Researcher: The target is a DUF6036 domain-containing protein from Bacteroidota, possibly just one domain of it. We start from a 63-residue minibinder.

Target sequence: MVAFFQKITDVLNQSNIPYMLSGSVAMSIYIVPRATRDFDFIIHLEQKYIDHFVQYFQDGYYCDKDAIQDAVNRRSMFNIIDHASGFKADFVVLKDEAFRLEEFERRKKVDFFDKTIYVVSPEDLLLSKLIWIQDFQSAQQMEDIKNLSAIEQLDWPYITKWIEKLHLKSFNLFEHE

Starting binder: NEIEDLIFIISLAIKVRLNDLPTEEAKEFYKILNDILNDEDLSDEEKYEKLQELLEEVMKDLQ

Computed backbone of the complex, before any changes:
């Protein structure tokens, strides 16, 4: 886990490829740490940087360059799998949509004196999960939204703005409802 | 193993929250974090328990 995560973030930082950590690890950061087998990243990767990026994941990894080229072209997703640990990293290519661009711009830069990472804001993680459940209400995703809504000092005017702008149903999940 | 992964995740959670504290207070907590992680006398289970306590202290200061 650790070695794979550090390799990904080191490669992205050194290559100046913008990203943010999201998904279950970001959820564990804000709520309760829990074991996971997956890393989830939003990535702004351009076609011209794909060859440089892929070279770091040749030995010991599943890394399909053609799949990555297709994902960047379609603004979809790709993965890399570390054979040594069995961990999977999912990379969602940044979409040209108003919320996704603002979510990405608002990512938190976290400096550890010796390393930097970028993490999704708790407000945007909540909104992202709320968008996901509009079409499919899984019990885990709904519980995650409920727990995120209980975080103190969230920017509720910002969250409410996007709920209204995107016409999102809240499903009565907010702790303060 | 799972405990090592949990130690990494909770360390990351602490660091993210330290970014929201005043610089001098954040430095104090970061030193404590590193002292726990580097303590060769602690088992991984003991490290995780101390990191849980540290996270609780950091969150109280963020009120």
């Amino acid at each position: 886990m650790v070695a794979f995560f550090q390799k990904i973030t080191d490669v992205l930082n050194q290559s100046n490829i913008p990203y943010m950590l999201s998904g279950s690890v970001a959820m564990s950061i804000y709520i309760v740490p829990r074991a996971t087998r997956d890393f989830d990243f939003i990535i702004h990767l351009e076609q011209k940087y794909i060859d440089h990026f892929v070279q770091y994941f040749q030995d010991g990894y599943y890394c399909d360059k053609d799949a990555i080229q297709d994902a960047v072209n379609r603004r979809s997703m790709f993965n890399i799998i570390d054979h040594a640990s069995g961990f999977k990293a999912d990379f969602v290519v940044l979409k040209d949509e108003a919320f996704r661009l603002e979510e990405f711009e608002r990512r938190k830069k976290v400096d550890f004196f010796d390393k930097t990472i970028y993490v999704v804001s708790p407000e945007d993680l909540l909104l992202s999960k709320l968008i996901w459940i509009q079409d499919f209400q899984s019990a885990q995703q709904m519980e995650d939204i409920k727990n995120l809504s209980a975080i103190e000092q969230l920017d509720w005017p910002y969250i409410t703005k996007w709920i209204e702008k995107l016409h999102l149903k809240s499903f009565n999940l907010f702790e303060h409802e | 193993n799972e405990i090592e992964d949990l130690i990494f995740i909770i360390s990351l959670a602490i660091k993210v929250r330290l970014n929201d504290l005043p610089t001098e207070e954040a430095k104090e907590f970061y030193k404590i974090l590193n002292d726990i992680l580097n303590d060769e006398d602690l088992s991984d289970e003991e490290k995780y328990e101390k990191l849980q306590e540290l996270l609780e202290e950091v969150m109280k200061d963020l009120q």

What does the site look like?

Modeller: It is largely hydrophobic, spanning target M1, V2 and F5, the stretch from I29 to A35, and K108 to F113. The binder lays its first helix across it. All structures and binding effects here are computed, not measured in a laboratory.

Researcher: Mutations always refer to the binder. What does F8Y+V16I+R17A+L62F do?

Modeller: It is predicted to bind much worse, with no reliable placement. F8 and V16 originally cover hydrophobic target residues, and R17 hydrogen-bonds to the backbone of target I29 and Y30. Alanine cannot make those bonds, but no single mutation is isolated.

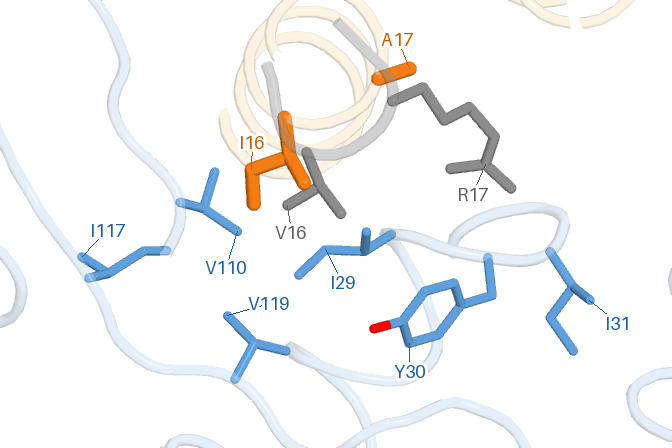
V16I and R17A near target I29, Y30 and V110, with old side chains gray, new ones orange and target residues blue. These views use one predicted model apiece and draw its polar contacts as dashes; the text goes by what most predictions agree on, which may be fewer bonds.

Researcher: And K15Y+R17L+F29Y+S43T?

Modeller: Predicted binding is worse. Y15 adds target F113 to the lysine's contact with F112, but L17 loses the backbone bonds, which may outweigh that gain. Positions 29 and 43 make no lasting contact.

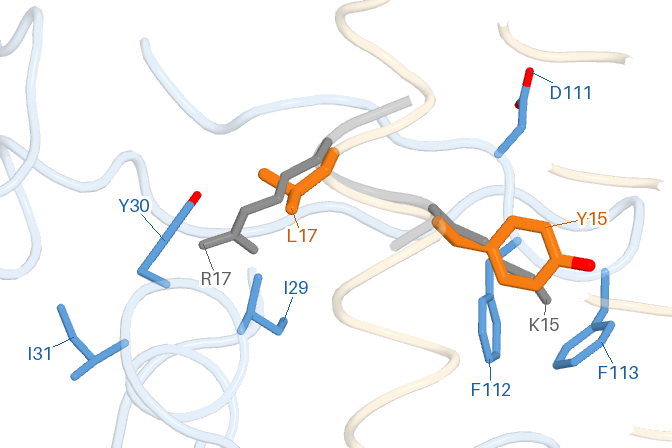
K15Y and R17L beside target I29, Y30, F112 and F113.

Researcher: What about L6Y+I10Y+K27W?

Modeller: This is predicted to bind worse. Y6 keeps target R34, adds P33 and bonds to the A35 backbone, while Y10 and W27 retain their partners, target P33 and F113. The contacts don't explain the decline.

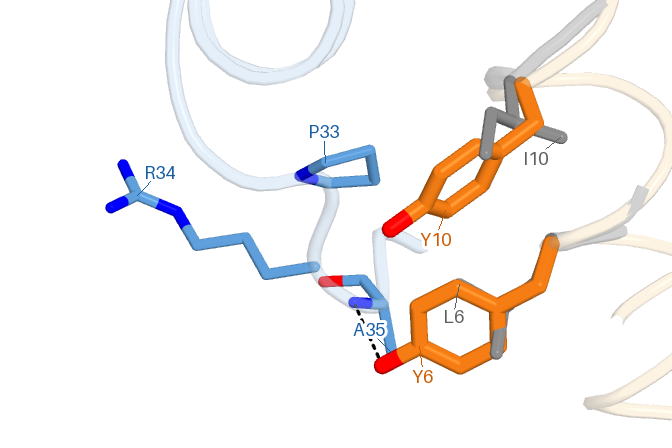
L6Y and I10Y by target P33, R34 and A35.

Researcher: How does F8Y+A13Y+R17T+Y30W fare?

Modeller: Much worse binding is predicted, and the pose is uncertain. A13 sits against target I29, where tyrosine may not fit, though three other contacting residues change too.

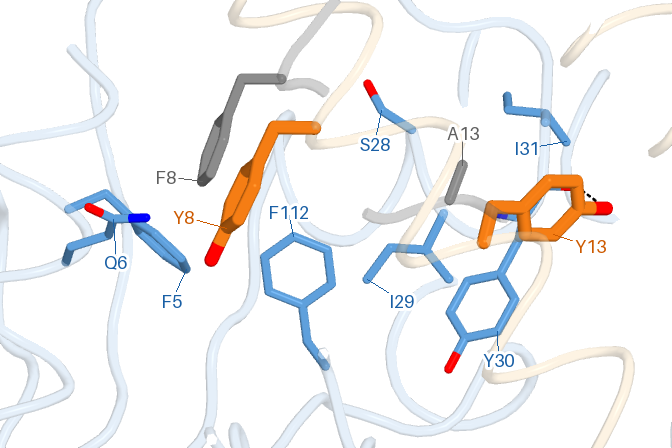
A13Y and F8Y near target F5, I29 and F112.

Researcher: Next, L12M+V16Y+Y30E+Q63N?

Modeller: It is predicted to bind worse. M12 keeps leucine's partners and Y16 reaches target K108, but the salt bridge from binder D20 to K108 disappears. Binder E30 also gives up the tyrosine's hold on target F112 and F113. Either loss could contribute.

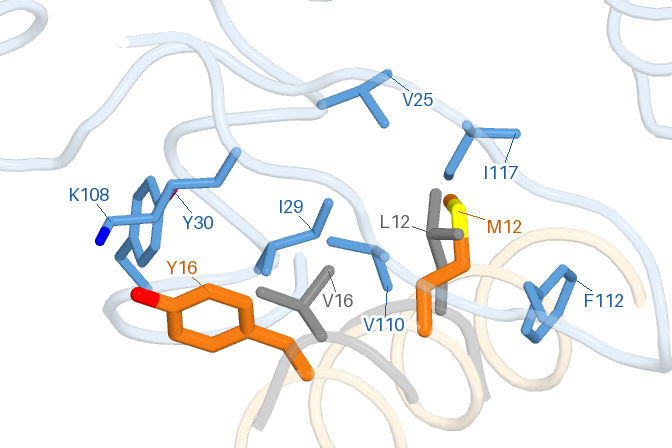
L12M and V16Y among target I29, K108, V110 and F112.

Researcher: And F8H+L12V+A13L+Y48F?

Modeller: The prediction is far worse binding, without a dependable pose. In the baseline, L12 nestles among target F5, I29, F112 and I117. Valine may underfill that space, while histidine brings polarity to the greasy patch under F8.

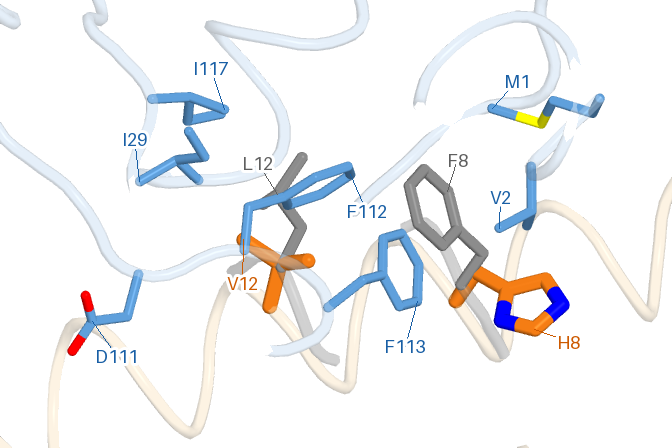
L12V and F8H near target M1, V2, I29 and F112.

Researcher: What happens with D5N+R17I+D20Q+L62V?

Modeller: It is predicted to bind much worse and cannot be placed with confidence. Isoleucine cannot supply R17's hydrogen bonds, and neutral glutamine cannot form a salt bridge with target K108, so two polar anchors probably go together.

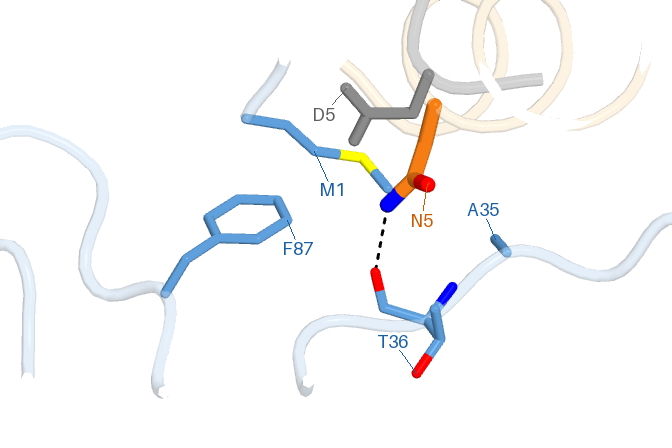
D5N near target M1 and A35.

Researcher: And L6K+I9M+L12M+Y30H?

Modeller: Binding is predicted to be worse. The methionines both reach target V25, but K6 loses leucine's packing on target R34, and H30 leaves target F112 and F113. The added reach apparently doesn't compensate.

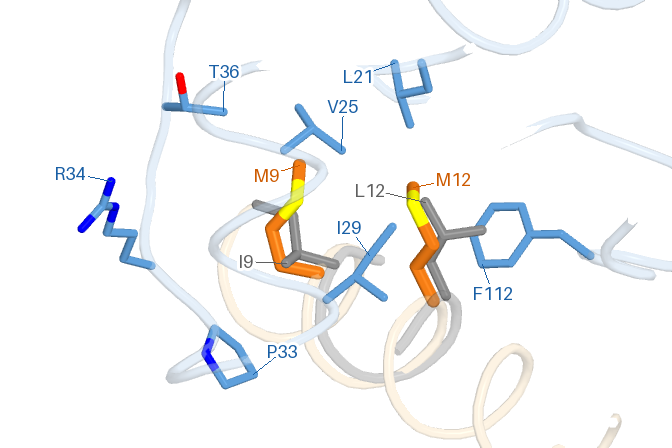
L12M and I9M near target V25, I29 and P33.

Researcher: What of K15L+V16L+R17Y+N19Y?

Modeller: This is predicted to bind far worse, with no trustworthy pose. The original residues meet target I29, Y30 and K109 through F112, with R17 and N19 bonding to backbone. Replacing all four may disrupt that fit.

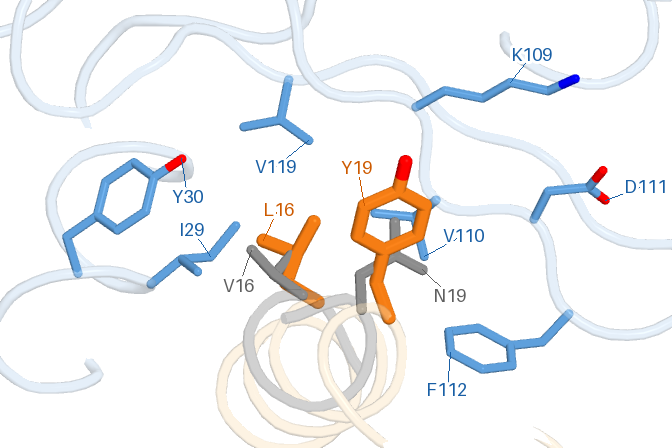
V16L and N19Y near target I29, V110 and D111.

Researcher: How about K15Y+N19E+E24S+M59K?

Modeller: It is predicted to bind better and becomes the baseline. Where lysine met only target F112, Y15 spreads across V110 to F113, plausibly burying more surface. Binder F8 and S11 also gain F112, although E19 loses asparagine's backbone bonds and binder Y30 loses its packing. K15Y also appeared in a design predicted to bind worse, so the accompanying mutations matter.

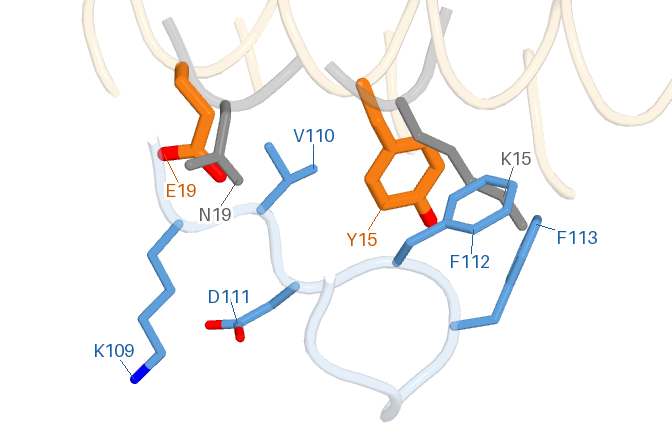
K15Y and N19E along target K109 to F113.

Researcher: From there, I10A+Y30K+Q52M?

Modeller: Predicted binding is better again, and these mutations carry forward too. A10 only grazes target P33, while M52 now packs against it, perhaps a better hydrophobic fit. Binder Y30 had already left the interface, so replacing it probably costs little. Binder E19 gains a bond to the target D111 backbone, despite their like charges.

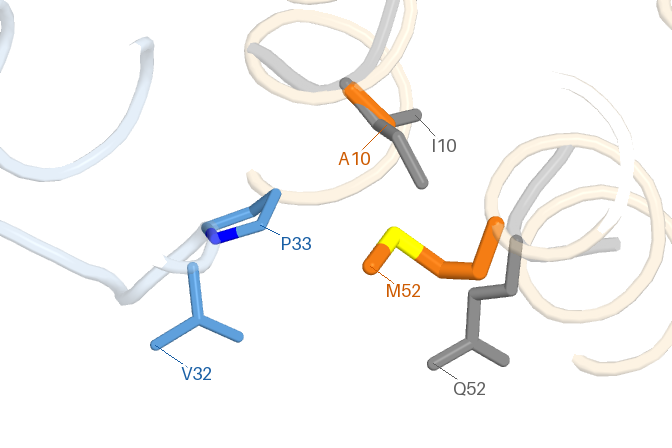
I10A and Q52M around target V32 and P33.

Researcher: What does A13L+D20E+L62F do?

Modeller: It is predicted to bind much worse. E20 keeps the salt bridge and F62 packs on target Q153. L13 reaches past target I29 to P33, while binder R17 loses its bond to I29, suggesting that the extra bulk displaces the helix.

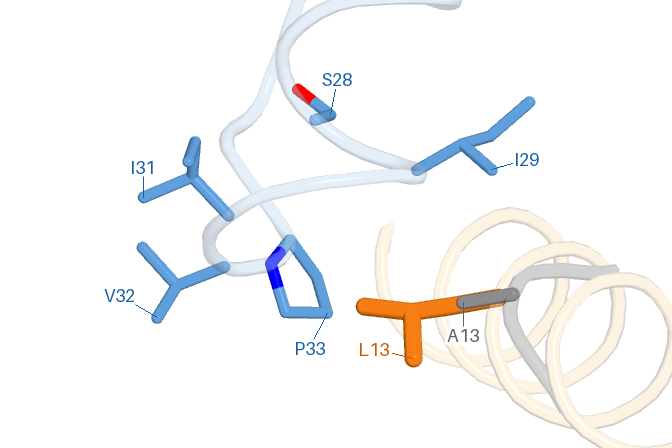
A13L beside target S28, I29 and P33.

Researcher: And A10M+Y15F+L37Y?

Modeller: It is predicted to bind about the same, so the baseline stays. F15 keeps target D111, F112 and F113, suggesting the ring matters more than the hydroxyl. M10 gains target P33 as binder M52 loses it, and Y37 keeps F113.

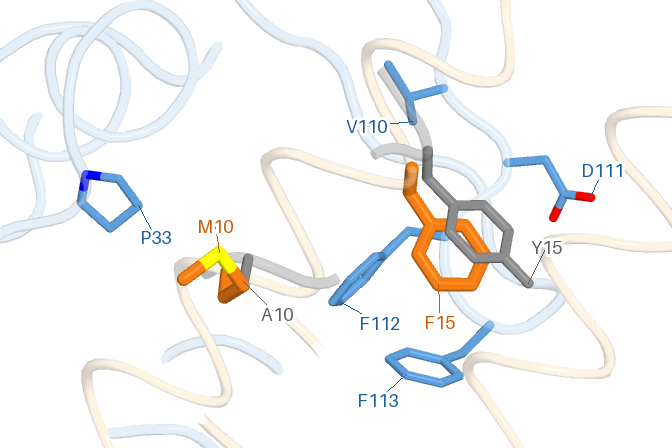
Y15F and A10M near target P33, F112 and F113.

Researcher: What about F8E+I9Y+Y15V+L33K?

Modeller: Far worse binding is predicted, with the placement unresolved. F8 and L33 rest on target phenylalanines, which should suit charged replacements poorly. Position 15 also loses its ring.

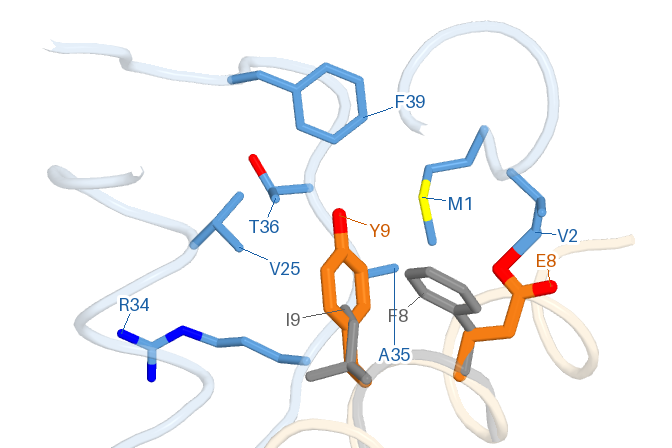
I9Y and F8E near target M1, V2 and V25.

Researcher: And R17F+L37K+Y48H?

Modeller: Predicted binding is essentially unchanged, and the baseline holds. F17 trades the backbone bonds for packing on target Y30, while K37 still touches target F113. Arginine is therefore replaceable in this setting, perhaps because ring contact compensates.

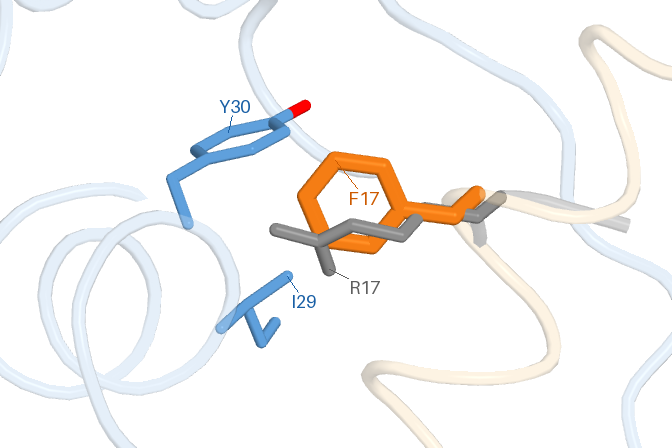
R17F beside target I29 and Y30.

Researcher: How does Y15K+R17N+Y48F fare?

Modeller: It is predicted to bind worse. K15 keeps target F112 and F113 but loses D111, and N17 bonds only to target I29, no longer Y30. Both changes plausibly loosen the helix.

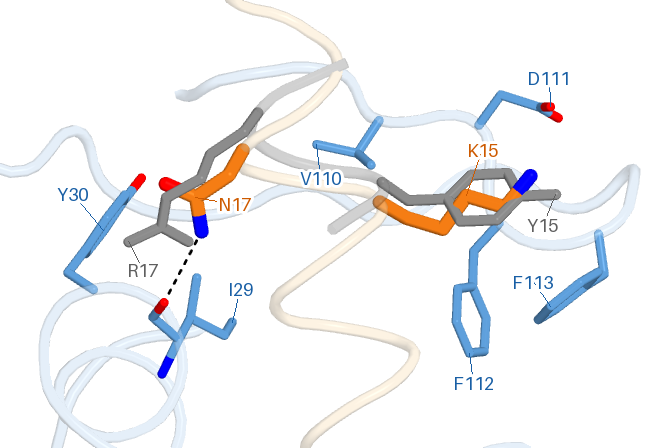
Y15K and R17N near target I29, Y30, D111 and F112.

Researcher: And A13K+E19K+Q63M?

Modeller: Binding is predicted to be much worse. K13 adds bonds to target S28, I29 and I31, and K19 shifts to target K109. However, the salt bridge to target K108, binder M52's packing and Q63's bond to target E152 all vanish. The long K13 may be shifting the helix.

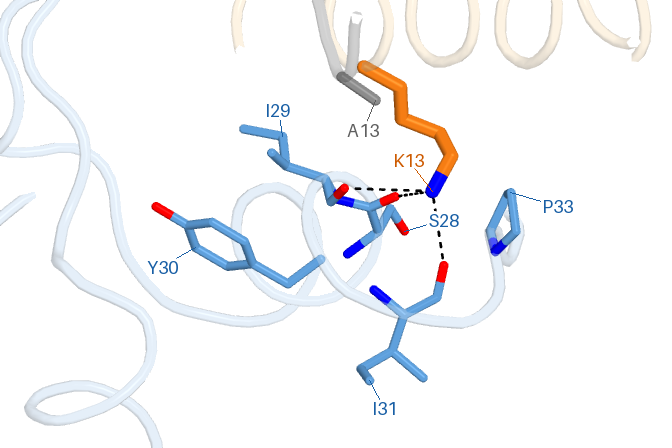
A13K by target S28, I29 and I31.

Researcher: What about D5V+S11Y+A13V?

Modeller: This is predicted to bind far worse, and no convincing pose emerges. Small S11 and A13 lie against target F112 and I29, so larger residues may crowd them. D5's contact with target M1 cannot be assessed after mutation.

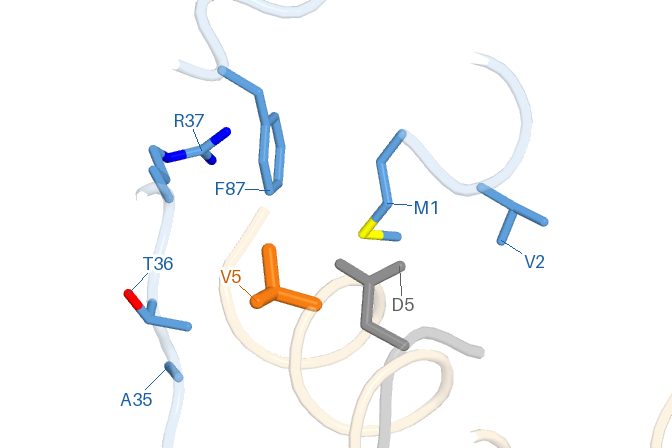
D5V near target M1, V2 and A35.

Researcher: Which design is best overall?

Modeller: The one from the eleventh step, carrying I10A+K15Y+N19E+E24S+Y30K+Q52M+M59K. It is predicted to bind far better than the start, with a confidently modelled interface.

Final binder: NEIEDLIFIASLAIYVRLEDLPTSEAKEFKKILNDILNDEDLSDEEKYEKLMELLEEVKKDLQ

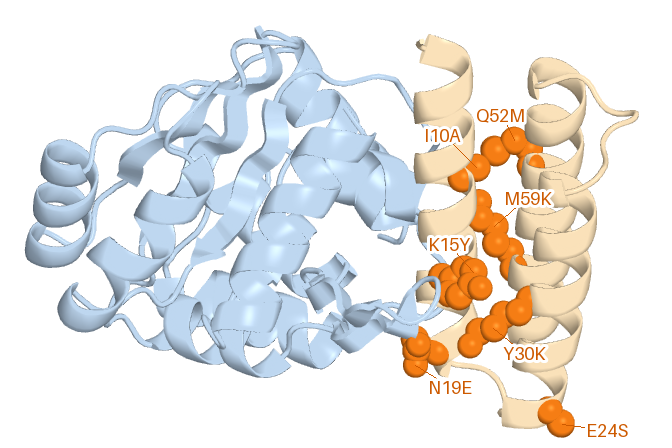
The final complex, with the target pale blue, the binder pale orange and side chains that differ from the start as orange spheres.

Researcher: So what does this target want from a binder?

Modeller: The predictions favor a closely fitting first helix with hydrophobic residues at binder 8, 9, 12 and 16, covering the target's N-terminus, I29, P33, V110 and F112. They favor an aromatic ring at 15 against target F112 and F113, and alanine at 13, where every larger residue came with much worse predicted binding. At the edges, they favor an acid at 20 for target K108, arginine or possibly phenylalanine at 17 for target Y30, and a hydrophobic side chain such as M52 on target P33.

They disfavor bulk at 13, charge or polarity at 8, and giving up several polar anchors at once. Because mutations always come in groups, each preference is an inference, and extra contacts alone do not ensure better predicted binding.